# A nanobody interface with ribosomal RNA small subunit methyltransferase D

A tyrosine stood out among the polar and charged side chains of one helix in the target, ribosomal RNA small subunit methyltransferase D from Alphaproteobacteria. That helix, with a neighbouring strand and loop, formed the site reviewed here, and the binder was a 122-residue nanobody. All structures and outcomes below were predicted by computation, and none was measured.

Target sequence: MQLRITGGYLKGKKIIHRKNISVRPTSSKVRQSIFNRIINNHILNTPLSESHFRFTDIFSGSGIIGFEALSRNFKTVNIFENSEVLINSIYKNACKLKIQDRMTLFCTDARLPPKAKEISDIIYIDPPYNAEISIPTILAFEKRGWISENTIIFVETSIKEDLIIPGSYNYIDSRNYGITKISTIKKV

Starting nanobody: QVQLQESGGGLVQAGGSLRLSCAKSGRTDSNYQMGWFRQAPGKEREFVAAISYDGDSTNYADSVKGRFTILRDKGMNTAYLQMNSLEPEDTAVYYCAAGWGNPRNEYSYIFWGQGTQVTVSS

Co-folded model of the target and the binder:
């Protein structure tokens, strides 16, 4: 399976993925739209060129969301994926693109994250099926120091799913992209 | 499972040289980067050097750049740290580690050796 980076200085570069695990990658249109919102709608308070923003991709699968962020000049990207096979693939693709120094790869169960050294400015979460995993995972990341009141969280679900937001979080908006819904939330 | 074993530590006079070795055994079909970290008494563990799985990329802490060289065997899961122009400040336990991603971030490393002592006398 091949995926292409949709924007930034790595636009058009491809990510090669071995065929031993079923992966449902976020479509190129959805990826492009999400990053256009991040960059063009001032969802961050300062331009990426003037700041050292950190992006965290939870349940990353192929790593394509993290690669999109790096291509668009996020300073660093954290990748959470518990499959050694997928992590090794992400690492090899990063080495071919010569960006492995800007990625931190956590081969672990994201529901049990390590203590954070730095907060994340943007978090993207897309668990395999069931938005039921997303909220408990977000709360675990908060408990371990990954989330501040300035962190913007994108949650990918199907359009048929209702995401139940805990009272400690504000719902910002959501957008539909065919059968995919991206909900934006922020800690109160 | 993957096991890391350091060797080559010891006592050396300032200005001298040592070569540390790290042998990775067990499962050998995974593509791991290899790194060296060190911890002096009472201090936090710090990054020293790292080399990518294919040997094409190396990283060094500023404090050792130009004095230390990381190498790995072609086709083998063994990494070496050649330490030249040693200073008393290099005295520490040196740990070998294996993992993926940002070479300077200790969270990138899944497997760790037990460490080998390097003591540099003035």
């Amino acid at each position: 399976m091949q995926l292409r980076i949709t924007g930034g200085y790595l636009k058009g570069k491809k990510i090669i993925h071995r065929k031993n695990i079923s992966v449902r990658p976020t479509s190129s249109k959805v990826r492009q739209s999400i990053f256009n919102r991040i960059i063009n709608n001032h969802i961050l308070n300062t331009p990426l060129s003037e700041s050292h923003f950190r992006f965290t991709d939870i349940f990353s699968g192929s790593g394509i969301i993290g690669f999109e962020a790096l291509s668009r000049n996020f300073k660093t990207v954290n990748i959470f994926e518990n499959s050694e096979v997928l992590i090794n693939s992400i690492y090899k693709n990063a080495c071919k693109l010569k960006i492995q120094d800007r990625m931190t790869l956590f081969c672990t169960d994201a529901r049990l994250p390590p203590k954070a050294k730095e907060i994340s400015d943007i978090i993207y979460i897309d668990p395999p099926y069931n938005a039921e995993i997303s909220i408990p995972t977000i709360l675990a990341f908060e408990k371990r120091g990954w989330i501040s009141e300035n962190t913007i969280i994108f949650v990918e679900t199907s359009i048929k799913e209702d995401l139940i937001i805990p009272g400690s979080y504000n719902y910002i908006d959501s957008r539909n992209y065919g059968i995919t819904k991206i909900s934006t939330i922020k800690k109160v | 499972q993957v096991q890391l074993q350091e060797s080559g530590g010891g006592l050396v006079q300032a200005g001298g040289s040592l070569r540390l070795s790290c042998a990775k055994s067990g499962r050998t079909d995974s593509n791991y980067q290899m790194g060296w970290f060190r911890q002096a008494p009472g201090k936090e563990r710090e990054f020293v050097a790292a080399i990518s799985y294919d040997g094409d990329s190396t990283n060094y802490a500023d404090s050792v750049k130009g004095r230390f060289t990381i190498l790995r065997d072609k086709g083998m899961n063994t990494a070496y740290l050649q330490m030249n122009s040693l200073e008393p400040e290099d005295t520490a336990v040196y740990y070998c580690a294996a993992g993926w991603g940002n070479p300077r971030n200790e969270y990138s490393y899944i497997f760790w050796g037990q460490g080998t002592q390097v003591t540099v006398s003035s």

Numbering ran sequentially along each chain, without an antibody scheme. Each design was made from the current lead, the best so far, and compared with it.

## Across the three CDR loops

The starting nanobody, the first lead, could not be placed reliably on the target.

The design with S52G and Y53D in CDR2 was predicted to bind less strongly. It made the backbone more flexible and replaced an aromatic ring with a short acid. Its placement stayed uncertain, and the effects of the two mutations could not be separated.

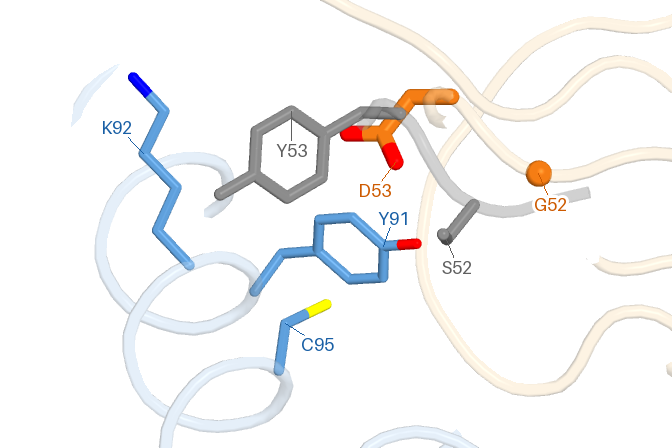
Binder mutations S52G and Y53D with target Y91, K92 and C95, showing old side chains in gray, new ones in orange and target residues in blue. The close-ups each come from a single predicted structure, whose polar contacts are dashed; the text counts only contacts that most of the models share.

With P103V introduced into CDR3, binding was expected to weaken. Proline restricts the backbone, so valine may have loosened the loop, although there were no dependable contacts to support that reading.

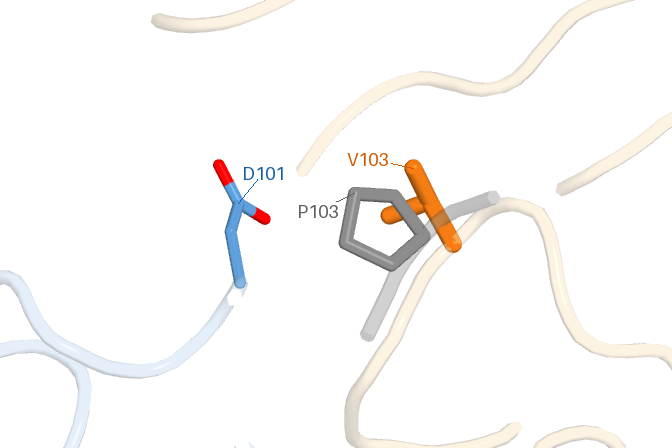
Binder mutation P103V with target D101.

The computed outcome for S30N in CDR1, against the current lead, was a wash. One small polar side chain replaced another, the binding geometry remained unresolved, and the serine was kept.

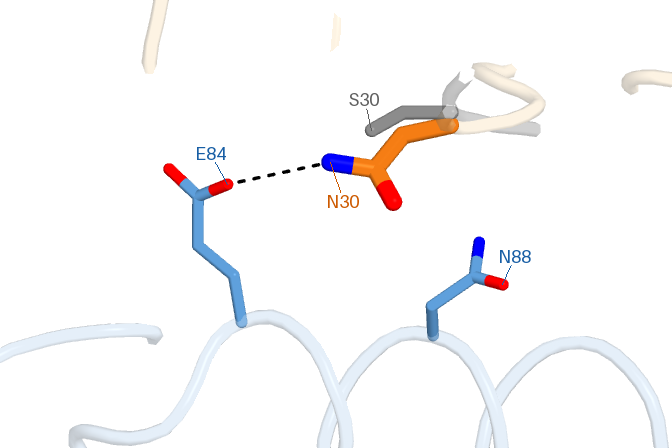
Binder mutation S30N with target E84 and N88.

The Q33Y design was predicted to bind less strongly. A bulky ring replaced a flexible amide in CDR1, but the complex was too uncertain to show why that mattered.

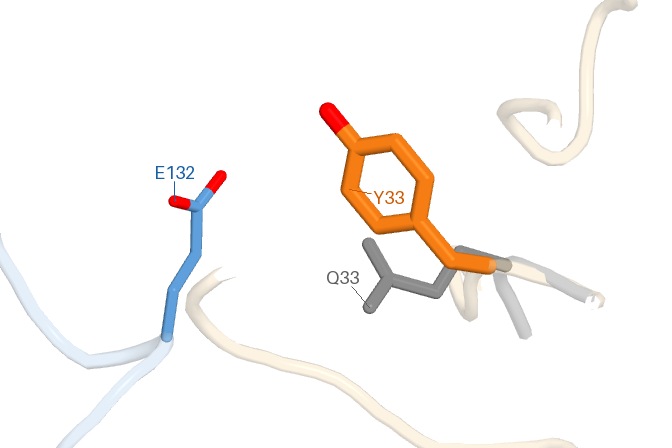
Binder mutation Q33Y with target E132, the old binder overlaid on the new pose.

When S108N was introduced into CDR3, modelled binding weakened. Asparagine is larger than serine and has a different hydrogen-bonding geometry, but no trustworthy contact tied either property to the result.

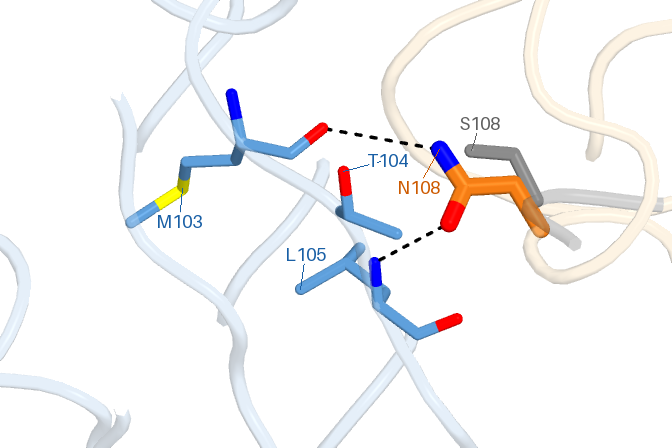
Binder mutation S108N with target M103, T104 and L105.

For Y53I in CDR2, the predicted outcome relative to the current lead was a loss. Although the pose was unsettled, the result suggested that a branched hydrophobic side chain could not stand in for tyrosine.

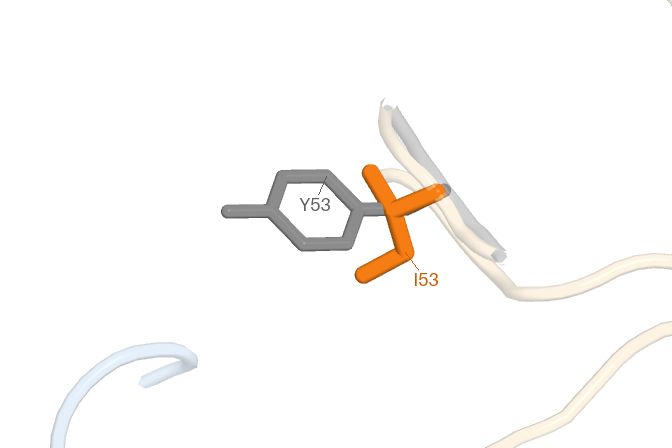
Binder mutation Y53I, with the old binder overlaid on the new pose and no target residue near enough to draw.

The Y53M design was expected to bind less strongly. Methionine offered a flexible, unbranched hydrophobic chain, again without a reliable placement. Like aspartate and isoleucine, it lacked tyrosine's ring and hydroxyl, a plausible common cause.

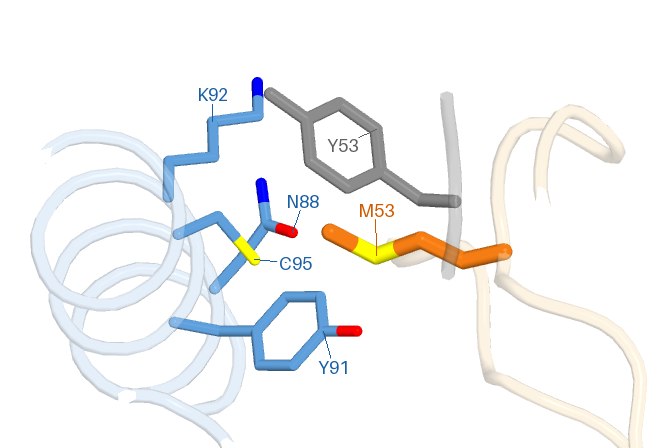
Binder mutation Y53M with target N88, Y91, K92 and C95.

With N102S in CDR3, binding was predicted to weaken. The side chain became shorter and lost its amide, but no interactions could be assigned to explain the effect.

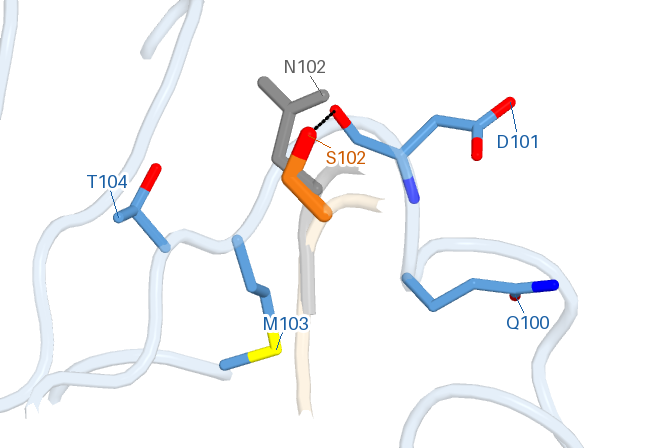
Binder mutation N102S with target Q100, D101, M103 and T104.

The modelled outcome for G101R in CDR3, compared with the current lead, was a loss. The loop may have needed glycine's small size or backbone freedom, though the uncertain geometry left this open. The starting nanobody remained the lead.

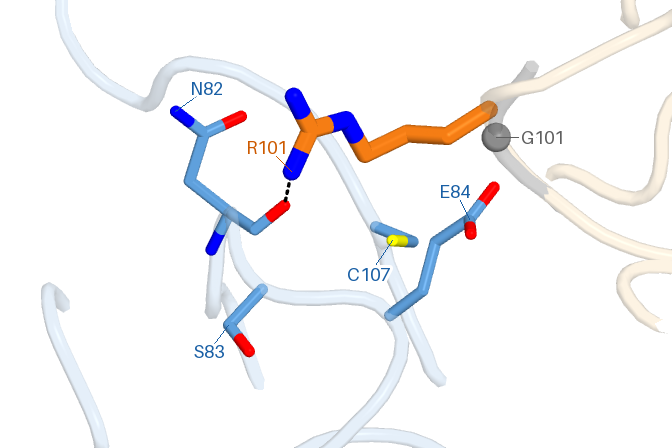
Binder mutation G101R with target N82, S83, E84 and C107, the old binder overlaid on the new pose.

## The latter half of CDR3, and CDR1

The E106D design was predicted to bind far more strongly and became the current lead. The nanobody now had a defined position, with D106 in CDR3 forming a salt bridge to K117 on a target loop. Aspartate kept glutamate's charge on a chain one methylene shorter, so reach or reduced flexibility probably mattered. With no reliable earlier pose for comparison, the salt bridge was at best a partial explanation for so large a change.

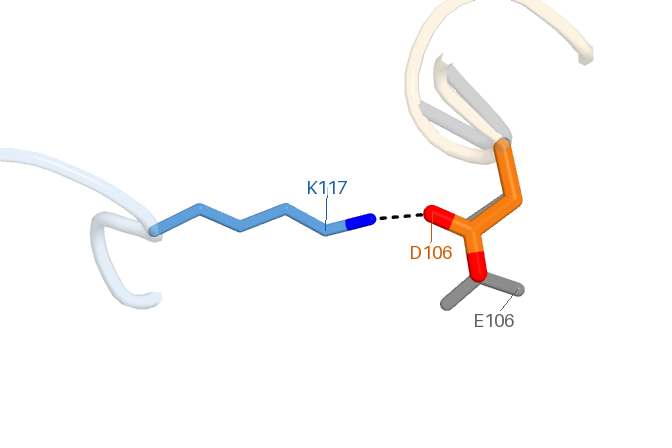
Binder mutation E106D with target K117.

When I110K was added in CDR3, predicted binding improved, and the mutation was carried forward. The isoleucine had made no consistent contact. The lysine formed a salt bridge with E84 on the target helix and rested against C107 on the target strand. It plausibly suited this junction by offering a charged tip to the acid and a hydrocarbon stem to the cysteine. The gain came despite the loss of a hydrogen bond from binder S57 to target Q100.

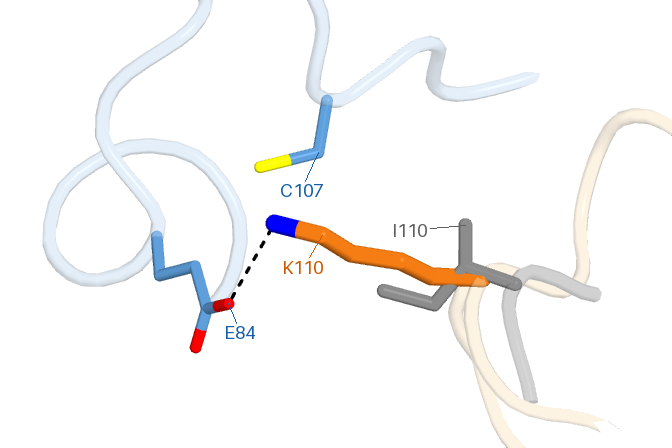
Binder mutation I110K with target E84 and C107.

The computed outcome for N31S with F111Y, against the current lead, was a gain, and both mutations were kept. In CDR1, N31 had leaned against target K92, whereas S31 hydrogen-bonded to that lysine and made a backbone hydrogen bond to target N88. In CDR3, F111 had only grazed target E84, whereas Y111 lay against it and hydrogen-bonded to it, presumably through the added hydroxyl. Both changes gave polar partners to polar helix residues, but neither was tested alone, so neither could take the credit.

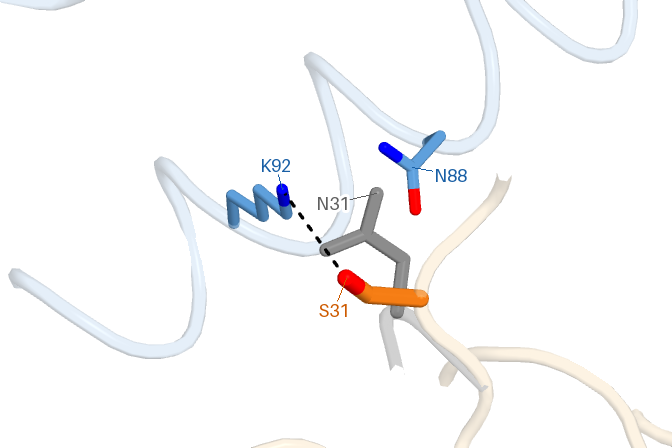
Binder mutation N31S with target N88 and K92.

## The aromatic positions of CDR2 and CDR3

The design combining W100F and D106Y in CDR3 was predicted to bind far less strongly, leaving the lead unchanged. Binder W100 had spanned E84, I87 and Y91 on the target helix and L105 and C107 on the strand. The smaller phenylalanine kept most of this packing and picked up target N88, but no longer reached C107.

Binder Y106 gave up the salt bridge to target K117 and found no lasting partner, while binder N105 lost its hydrogen bond to the same lysine. A new hydrogen bond from binder N102 to the backbone of target D101 did not compensate. The release of K117, the smaller ring at position 100, or both could have been responsible.

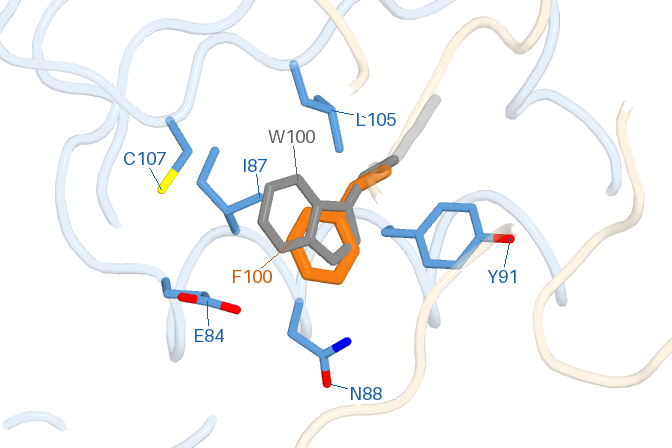
Binder mutation W100F with target E84, I87, N88, Y91, L105 and C107.

With Q33A in CDR1 and Y53R in CDR2, binding was expected to weaken sharply, and the pair was dropped. Binder Q33 had packed against the target's helix tyrosine, Y91, which alanine scarcely reached. Binder Y53 had made a backbone hydrogen bond to Y91 and covered target Y91, K92 and C95. Arginine retained only the packing against Y91, and binder S31 lost its hydrogen bond to K92. A positive charge near that lysine may have been unfavorable, but both mutations also thinned the packing along the helix.

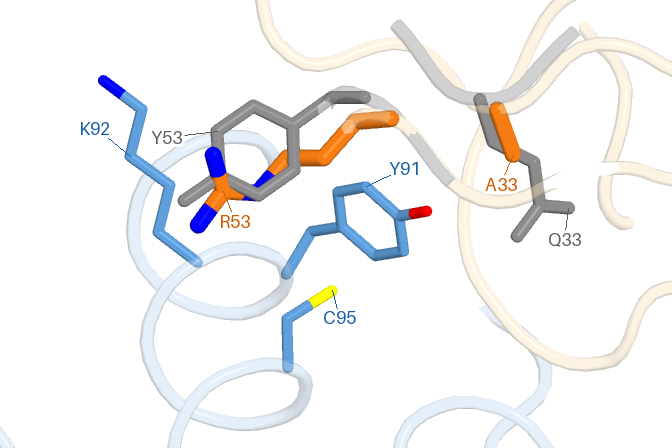
Binder mutations Q33A and Y53R with target Y91, K92 and C95.

For Y53I alone, now made in the current lead, the predicted outcome was a large loss, and tyrosine was retained. Like arginine, isoleucine touched only target Y91, giving up the backbone hydrogen bond and the packing against target K92 and C95. The bond from binder S31 to K92 disappeared again. New hydrogen bonds from binder Q33 to Y91 and from binder N102 to the backbone of target D101 were not enough to offset this.

Because a neutral replacement shed the same contacts as arginine, charge repulsion was not needed to explain them. A need for tyrosine's broad, flat side chain fitted every substitution tried at this position.

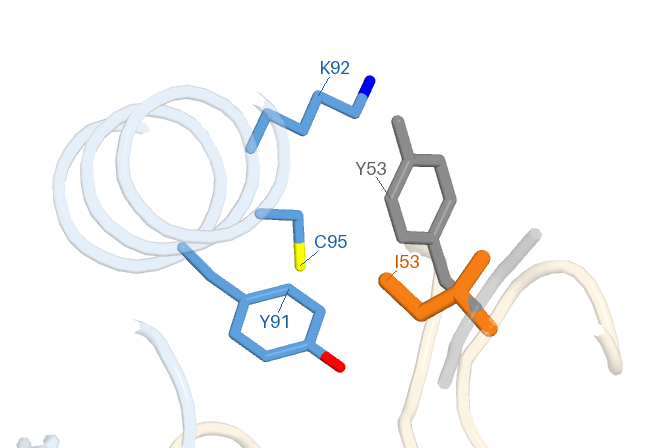
Binder mutation Y53I with target Y91, K92 and C95.

The Y107I design was predicted to bind far less strongly and was set aside. In CDR3, Y107 had nestled against target F106, P114 and K117 and hydrogen-bonded to the backbone of target K115. Isoleucine kept only F106, probably because it lacked both the length to reach the target loop and a hydroxyl to bond with it. Binder N102 again gained a hydrogen bond to the backbone of target D101 without rescuing the design.

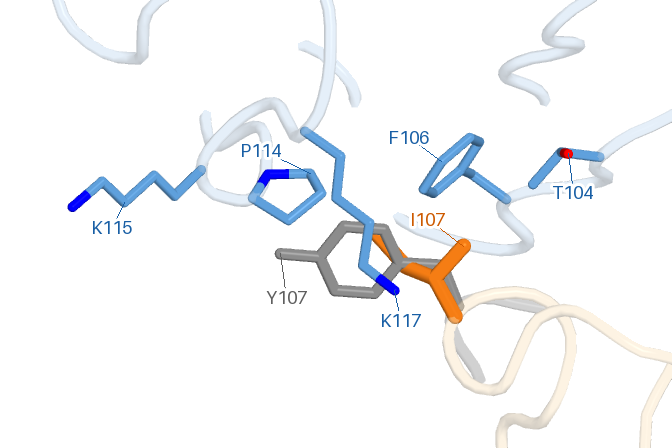
Binder mutation Y107I with target T104, F106, P114, K115 and K117.

## The whole interface

The best design overall carried N31S, E106D, I110K and F111Y. It had a confidently modelled interface and was predicted to bind far more strongly than the starting nanobody.

Final nanobody: QVQLQESGGGLVQAGGSLRLSCAKSGRTDSSYQMGWFRQAPGKEREFVAAISYDGDSTNYADSVKGRFTILRDKGMNTAYLQMNSLEPEDTAVYYCAAGWGNPRNDYSYKYWGQGTQVTVSS

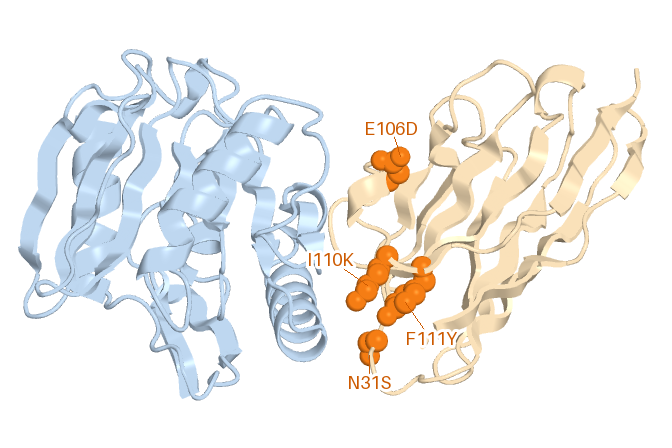
The final complex, with the target in pale blue, the binder in pale orange and the side chains that differ from the start as orange spheres.

The predictions favored large aromatic side chains that each reached across a stretch of the target. Binder Y53 lay along the helix at Y91, K92 and C95, and binder Y107 linked the strand at F106 to the following loop. Binder W100 bridged helix and strand, although its contribution was never isolated.

Around these rings, the predictions favored matched charges and hydrogen bonds. Target K117 took a short acid at binder position 106, supported by binder N105. Target E84 took a lysine at binder position 110 and hydrogen bonds from binder Y32 and Y111, while target N88 and K92 paired with a small serine at binder position 31. Binder N59, N102 and P103 engaged the target segment from Q100 to M103, as did binder S57, whose bond to Q100 was present again in the final model.

The predictions argued against trading the binder's tyrosines at 53 and 107 for aliphatic chains, and against shrinking W100 while removing the acid at 106. More tentatively, they favored leaving binder Q33, G101, N102, P103 and S108 alone. The preferred binder kept its aromatic packing intact and offered well-fitted polar partners to target E84, K92 and K117.